Q: The target is a DUF3850 domain-containing protein from Providencia.

Target sequence: MAKHLLKIKPEYFEKILRKEKRAEFRHNDRNFLCTDILILQEIKLTCGSRQGGEYTGREITCVITDVTKVNDVYAELAHLPEFVMLSFLVVERRL

Starting binder: GLKEAAEALVSNFSDAEIEGFIEDLVAQGSDNAEEFEKALKKDPKAFLKAFRKLMLKFAKKHPKEFLEFAGKQ

Predicted starting complex, target first:
Amino acid sequence: MAKHLLKIKPEYFEKILRKEKRAEFRHNDRNFLCTDILILQEIKLTCGSRQGGEYTGREITCVITDVTKVNDVYAELAHLPEFVMLSFLVVERRL
Amino acid sequence: GLKEAAEALVSNFSDAEIEGFIEDLVAQGSDNAEEFEKALKKDPKAFLKAFRKLMLKFAKKHPKEFLEFAGKQ
Repeated sequence: MAKHLLKIKPEYFEKILRKEKRAEFRHNDRNFLCTDILILQEIKLTCGSRQGGEYTGREITCVITDVTKVNDVYAELAHLPEFVMLSFLVVERRL
Repeated sequence: GLKEAAEALVSNFSDAEIEGFIEDLVAQGSDNAEEFEKALKKDPKAFLKAFRKLMLKFAKKHPKEFLEFAGKQ
């Protein structure tokens, strides 16, 4: 069981809180597995993206319930970076 | 039912709709926006094919979650 910190914009953070969004599309750069923990940290972009964004202090903690991926099944895709759909359940909120 | 509806939606996505999906994901300011751009530049046809296959596989397993994902782009 691993813990992953991920950034999310306010409008998508709200969709998760409202139970209107229950999956994330992410680069599988850290080998996401079922039962791993996602900590979704809300980040608000600032004008003039030189600083990137600022964390709002709000977080949603989720458990990964399924990882959907395809690159390992199709040889013609093996040369590409792998992207996955992460299915999850919310287990805690820090609002 | 929902599975058939989700599969039909994915099957009917144009390349432009898929590209719009990816652009929305990049615009979210996610941690992997640069990796999305690199994958598209490296091999756009293969990446779009991979994304379509991924969405179809996801829609088959999680149709309700897929419809939520697709409807809110």

All structures and effects on binding discussed here are computed predictions, not measurements.

The first candidate is p.Gln28Leu + p.Met55Phe. Binder Gln28 rests against target Tyr12, and Met55 against target Phe25 and Met85. True or false: the variant is predicted to bind less tightly.

A: False; predicted binding is roughly equal, so the starting design stays. Leu28 meets target Lys9 instead, while Phe55 keeps methionine's partners, suggesting that either hydrophobic side chain can cover that patch.

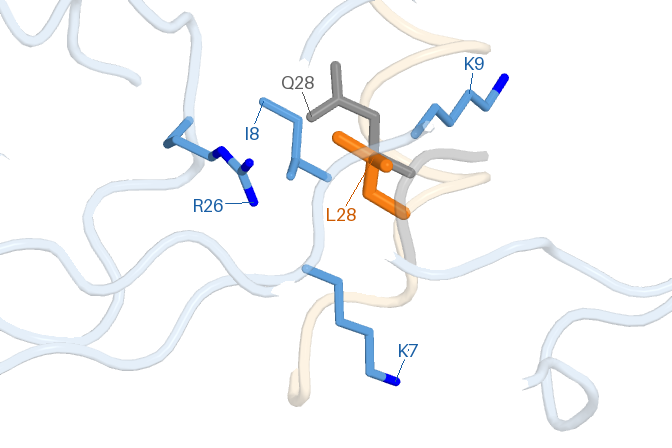
p.Gln28Leu near target Lys9 and Arg26, with the old binder overlaid on the new pose: old side chain gray, new orange, target residues blue. The close-ups each come from a single predicted structure, whose polar contacts are dashed; some don't hold up in repeat predictions, and the text doesn't count them.

Q: Binder Ser30 grazes target Arg26, Phe47 touches target Phe83, and Lys72 meets target Lys15. Does p.Ser30Glu + p.Phe47Arg + p.Lys72Arg push affinity up or down?

A: Far down, in the prediction. The binder shifts: Glu30 reaches target Lys7, Arg72 only brushes target Glu20, and Arg47 has no stable partner. Replacing an aromatic contact with a charge is a plausible cause.

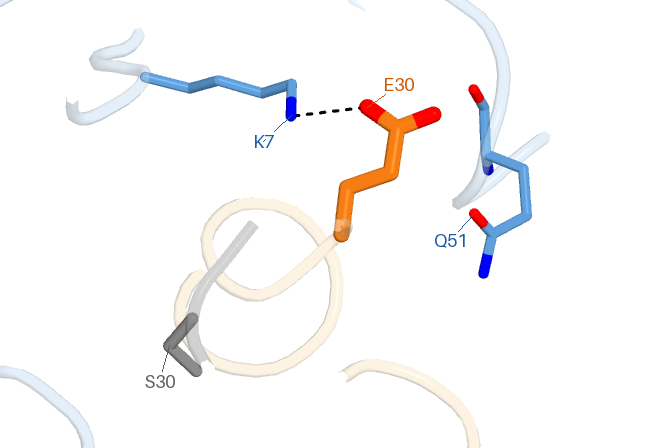
p.Ser30Glu near target Lys7 and Gln51, with the old binder overlaid on the new pose.

Q: With binder Gln28 still against target Tyr12 and Ser30 near target Arg26, should I expect p.Gln28Ser + p.Ser30Asp to boost binding?

A: Yes, a boost is predicted, and this becomes the best design so far. Ser28 touches target Lys9. Asp30 hydrogen-bonds to the backbone of target Lys7 and forms a salt bridge with target Arg26, while binder Asp24 pairs with target Lys9. Acidic groups may suit this basic patch, though neither substitution is tested alone.

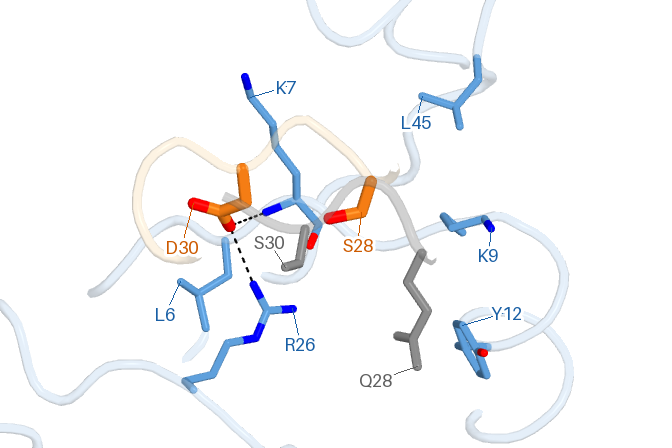
p.Gln28Ser + p.Ser30Asp beside target Lys7, Lys9, Tyr12 and Arg26.

Q: Binder Ala50 touches target Leu77 and Phe83, and Phe51 lies against target Phe25. Good or bad for binding: p.Ala50Leu + p.Phe51Leu?

A: Bad, by prediction. Leu50 reaches target Val70, Leu77 and Leu80 but leaves Phe83, and Leu51 still meets target Phe25. Losing the pairing of two aromatic rings may outweigh the added contacts.

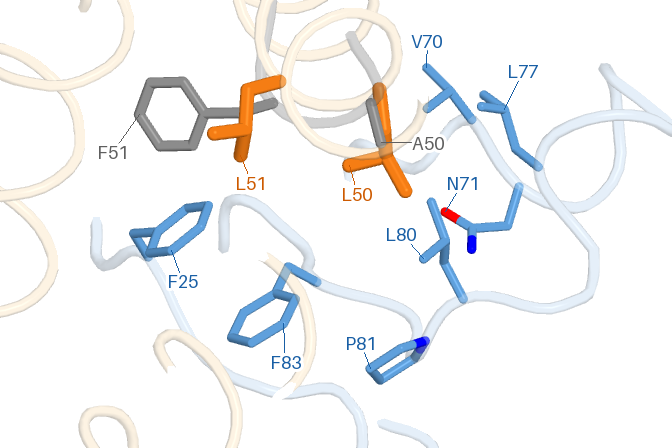
p.Ala50Leu + p.Phe51Leu among target Phe25, Val70, Leu77 and Leu80.

Q: Binder Asp43 hydrogen-bonds to target His79, and Phe69 touches target Phe25 and Met85. True or false: p.Asp43Gln + p.Phe69Met weakens binding.

A: True, predicted binding is far weaker. The binder shifts, Gln43 loses the hydrogen bond, and Met69 lies against target Lys21 and Arg22. The short aspartate may help hold its loop against the target.

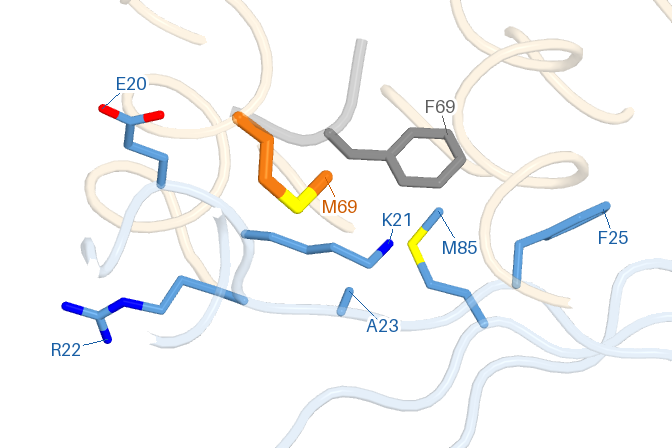
p.Phe69Met with target Lys21, Arg22, Phe25 and Met85.

Q: Binder Ser28 touches target Lys9, while Leu54 nestles among target Phe25, Thr68, Lys69, Val70, Phe83, Val84 and Met85. Which way does p.Ser28Trp + p.Leu54Met move affinity?

A: Sharply down, as modelled. Trp28 adds target Leu45, but Met54 loses target Thr68, Phe83 and Val84. Branched leucine probably fills this hollow better, although the bulky tryptophan could also hurt.

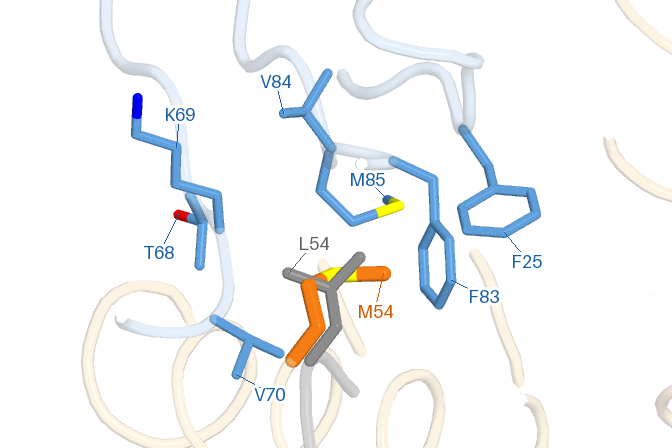
p.Leu54Met among target Phe25, Thr68, Val70, Val84 and Met85.

Q: Binder Asn32 hydrogen-bonds to target His27 and Asp29, and Phe47 touches target Phe83. Should I expect a boost from p.Asn32His + p.Phe47Ile?

A: No, expect a large decline. His32 touches target Asp29 without those hydrogen bonds, and Ile47 merely skims target Leu80. Both candidates replacing binder Phe47 fare badly, hinting that its ring matters.

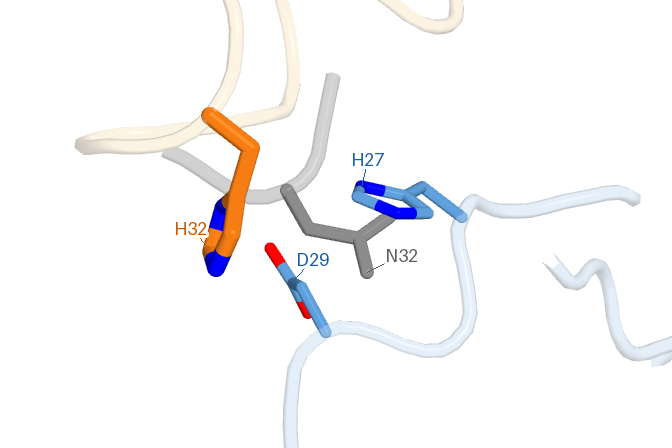
p.Asn32His near target His27 and Asp29, with the old binder overlaid on the new pose.

Q: Binder Lys49 forms a salt bridge with target Glu76, and terminal Gln73 brushes target Tyr12 and Lys15. Good or bad: p.Lys49Ala + p.Gln73Glu?

A: Bad for predicted binding. Neither new residue keeps a lasting hold on the target, and the missing charge pair is the simplest explanation.

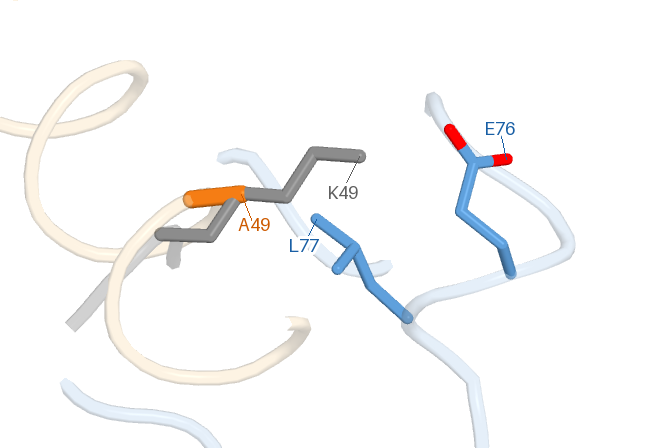
p.Lys49Ala beside target Glu76 and Leu77.

Q: Binder Lys57 touches target Thr68 and hydrogen-bonds to the backbone of target Lys69; binder Phe69 contacts target Phe25 and Met85. True or false: p.Lys57Val + p.Phe69Leu binds less tightly than the best design so far.

A: False; it is predicted to bind more tightly, and both substitutions are kept. Val57 retains target Thr68, and Leu69 moves to target Lys21. In the binder's second helix, Val26 gains target Phe25, and Asp24 and Ala27 settle against target Tyr12. The benefit may come from this rearrangement, since the local contacts don't explain it.

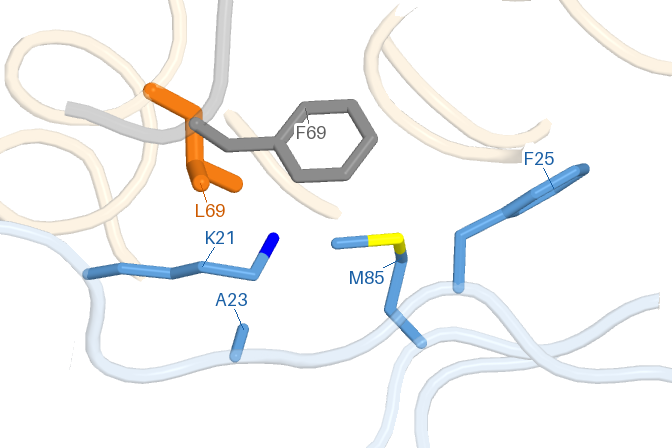
p.Phe69Leu with target Lys21, Ala23, Phe25 and Met85.

Q: Binder Phe58 covers target Ala23, Thr68 and Met85, and Glu68 pairs with target Arg22. I'd welcome your opinion on whether p.Phe58Asn + p.Glu68Asn raises or lowers affinity.

A: Predicted affinity falls steeply. The binder cannot be placed reliably, so its new contacts are unknown. Small, neutral asparagine presumably replaces neither a hydrophobic ring nor a salt bridge.

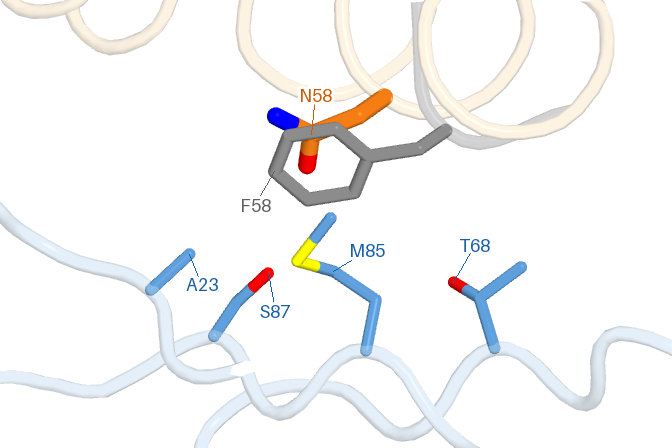
p.Phe58Asn with target Ala23, Thr68 and Met85.

Q: Binder Asp30 now only skirts target Lys7 and its surroundings, Asn32 hydrogen-bonds to the target backbone at Phe25 and His27, and Ala50 touches target Leu77. Should p.Asp30Pro + p.Asn32Gly + p.Ala50Tyr boost binding?

A: Yes, a gain is predicted, and all three carry forward. Tyr50 spans target Val70, Leu77, Leu80 and Phe83 and hydrogen-bonds to the last one's backbone. Pro30 rests on target Lys7, which gains a salt bridge to binder Asp31; Gly32 makes little contact. Tyrosine seems suited to a hydrophobic pocket with an available backbone group, but proline and glycine may also help by reshaping the loop.

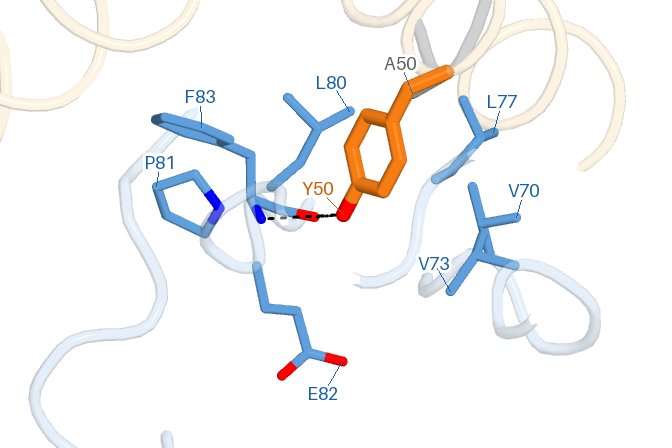
p.Ala50Tyr among target Val70, Leu77, Leu80 and Phe83.

Q: Binder Glu65 and Lys72 form salt bridges with target Arg22 and Glu20, respectively. Good or bad: p.Glu65Gln + p.Lys72Ile?

A: Neither, in the prediction, so it is not adopted. Gln65 stays against target Arg22 and hydrogen-bonds to target Ser87, while Ile72 disengages. Those bridges may contribute little, or the new bond may compensate.

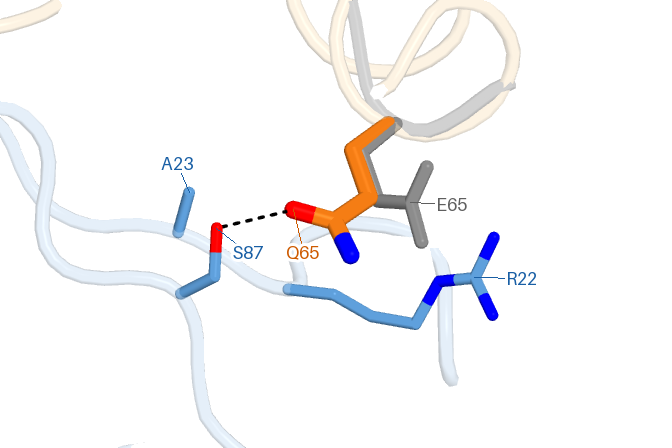
p.Glu65Gln beside target Arg22 and Ser87.

Q: Binder Gly29 lies loosely by target Lys7, Ile8, Lys9 and Arg26; Phe58 covers target Ala23, Thr68 and Met85; and Lys64 sits near the like-charged target Arg22. True or false: p.Gly29Phe + p.Phe58Asn + p.Lys64Tyr weakens binding.

A: True, and the predicted loss is large. Phe29 reaches target Ile8, Lys21 and Glu24, Tyr64 finds no partner, and Asn58 keeps only target Met85. The lost ring at binder position 58 is again suspect, though replacing glycine could also strain the loop.

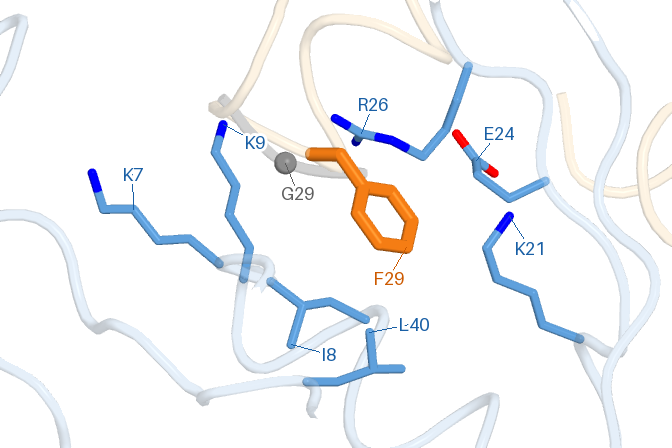
p.Gly29Phe near target Ile8, Lys21 and Glu24.

Q: Binder Glu37 grazes target Arg50, Lys61 bonds to target Asp66 and Thr68, and Glu65 pairs with target Arg22. Up or down with p.Glu37Asp + p.Lys61Arg + p.Glu65Asp?

A: Neither direction, the prediction suggests, and the best design so far stands. Asp37 is free of the target and Arg61 loses the hydrogen bond to target Thr68, but both salt bridges survive. Charge seems to matter more than length here.

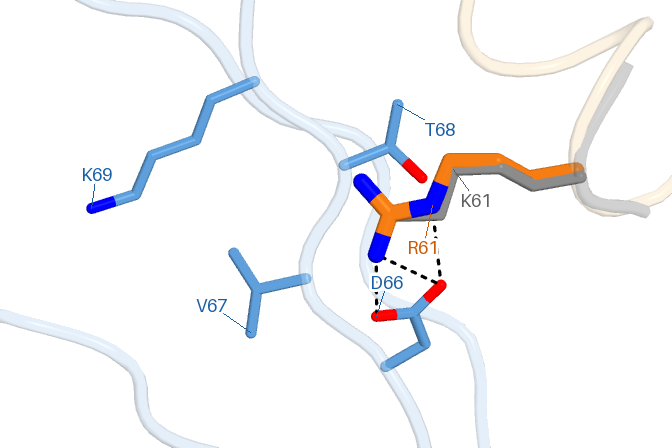
p.Lys61Arg beside target Asp66 and Thr68.

Q: Binder Ala27 touches target Tyr12 and bonds through its backbone to target Lys9. Binder Ala46 skims target Leu77, His79 and Leu80, and Lys72 pairs with target Glu20. Should I expect p.Ala27Phe + p.Ala46Leu + p.Lys72Tyr to help?

A: No, expect a decline. Phe27 keeps the backbone bond but loses target Tyr12, Leu46 meets target Leu80, and Tyr72 disengages. Binder Asp43 also loses its bond to target His79, so the added bulk may disturb neighbouring contacts.

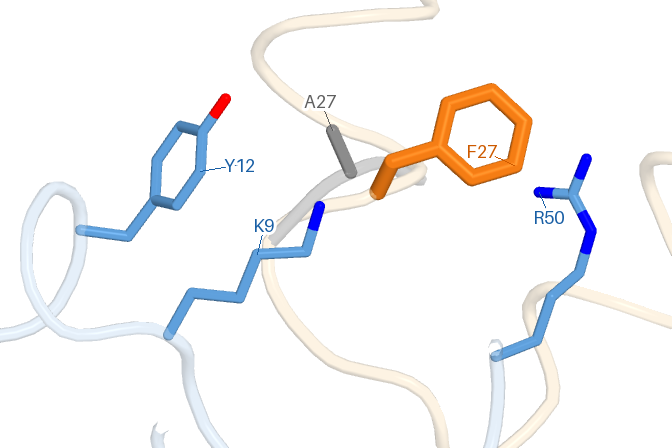
p.Ala27Phe near target Lys9, Tyr12 and Arg50.

Q: Binder Tyr50 fills the pocket beside target Phe83, and Phe51 touches target Phe25. Good or bad: p.Tyr50Glu + p.Phe51Tyr?

A: Very bad, as computed. Glu50 keeps target Val70 and Leu77 but loses Leu80, Phe83 and the backbone bond. Tyr51 still meets target Phe25. A charge in hydrophobic surroundings is probably costly, and the added hydroxyl may be too.

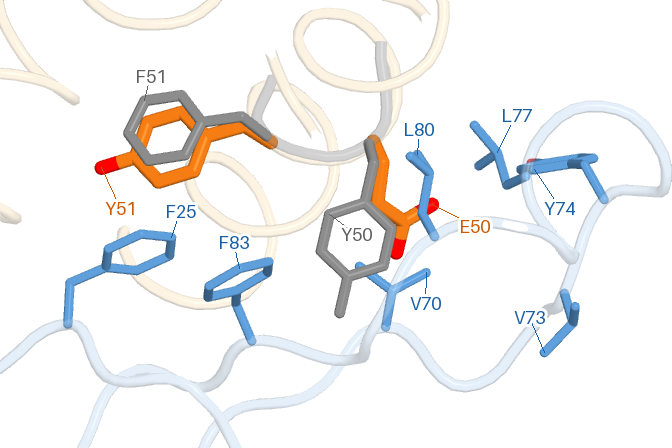
p.Tyr50Glu + p.Phe51Tyr among target Phe25, Val70, Leu77 and Phe83.

Q: Binder Gly29 makes only glancing contacts, Ala39 touches target Pro81 and Phe83, and Glu65 pairs with target Arg22. True or false: p.Gly29Val + p.Ala39Tyr + p.Glu65Asp binds less tightly.

A: True, according to the prediction. Val29 meets target Arg26, while Tyr39 and Asp65 keep the existing partners. Binder Asp31 loses target Leu6 and its bond to the backbone of target Lys7, perhaps because valine distorts the loop.

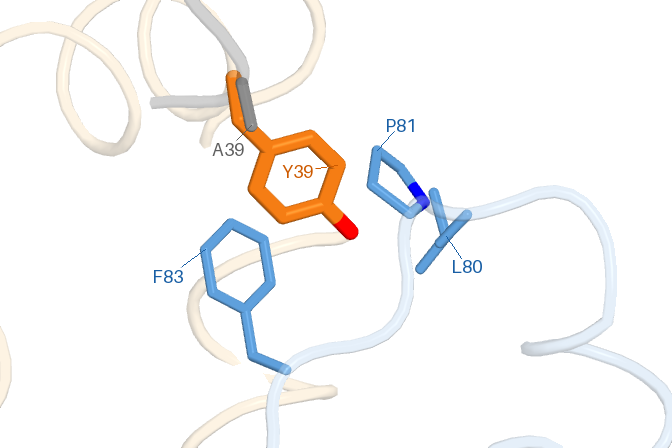
p.Ala39Tyr beside target Leu80, Pro81 and Phe83.

Q: Binder Ala27 contacts target Lys9 and Tyr12, Asp31 forms salt bridges with target Lys7 and Arg26, and Glu68 forms one with target Arg22. Where does p.Ala27Leu + p.Asp31Tyr + p.Glu68His send affinity?

A: Far down, by prediction. Leu27 keeps alanine's contacts, Tyr31 hydrogen-bonds to target Lys7 and touches target Gln51, and His68 bonds to the backbone of target Glu20. These probably cannot replace the lost attraction to the target's positive charges.

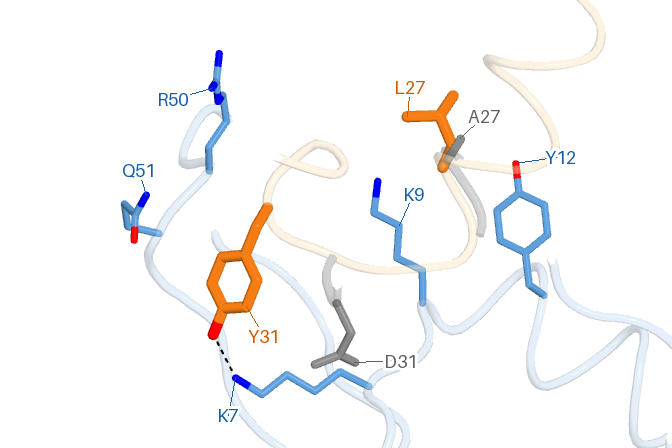
p.Asp31Tyr + p.Ala27Leu near target Lys7, Tyr12 and Gln51, with the old binder overlaid on the new pose.

Q: Binder Glu35 touches target His27, Glu37 grazes target Arg50, and Glu65 pairs with target Arg22. Should I expect a boost from p.Glu35Asn + p.Glu37Gln + p.Glu65Leu?

A: No, expect a steep decline. Asn35 touches target His27 and Phe83, Gln37 has no partner, and Leu65 meets target Arg22 without a salt bridge. Losing that bridge was tolerated earlier, so the cause may be removing several negative charges together, or binder Asp31 losing contacts again.

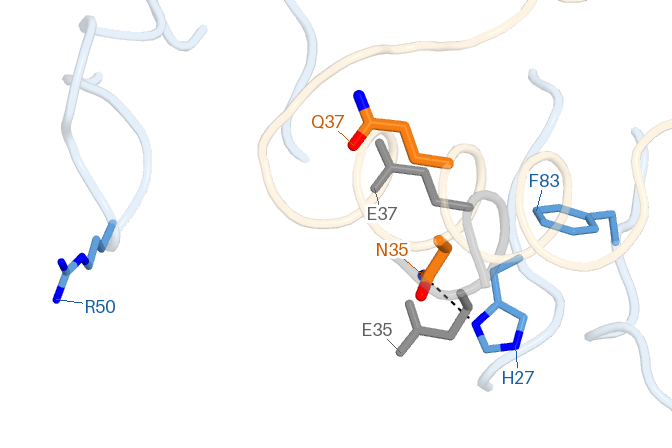
p.Glu35Asn + p.Glu37Gln near target His27, Arg50 and Phe83.

Q: Which design comes out best overall?

A: The one carrying p.Gln28Ser + p.Ser30Pro + p.Asn32Gly + p.Ala50Tyr + p.Lys57Val + p.Phe69Leu. It is predicted to bind far better than the start, with a confidently modelled interface.

Its sequence: GLKEAAEALVSNFSDAEIEGFIEDLVASGPDGAEEFEKALKKDPKAFLKYFRKLMLVFAKKHPKEFLELAGKQ

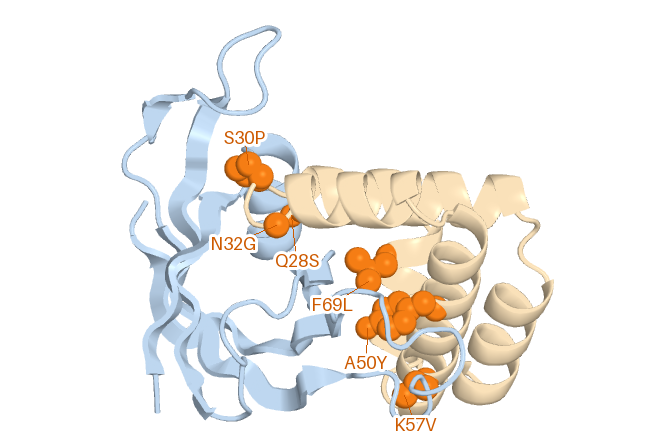
The final complex, with the target pale blue, the binder pale orange and side chains that differ from the start as orange spheres.

Q: What does this target want from a binder?

A: The predictions favor a hydrophobic face on the binder's fourth helix: Phe47 against target Phe83, Tyr50 in the neighbouring pocket, Phe51 on target Phe25, and Leu54 and Phe58 around target Thr68 and Met85. Around it they favor complementary polar groups: binder Asp31 for target Lys7 and Arg26, Asp43 for target His79, Lys49 for target Glu76, lysine or arginine at 61 for target Asp66, and Glu68 for target Arg22.

They also favor compact residues at binder positions 27 to 30 and 32. They disfavor polar or charged replacements on the hydrophobic face, bulk in and beside that loop, and removing several acidic residues at once. Because every candidate combines substitutions, each single-position preference remains an inference.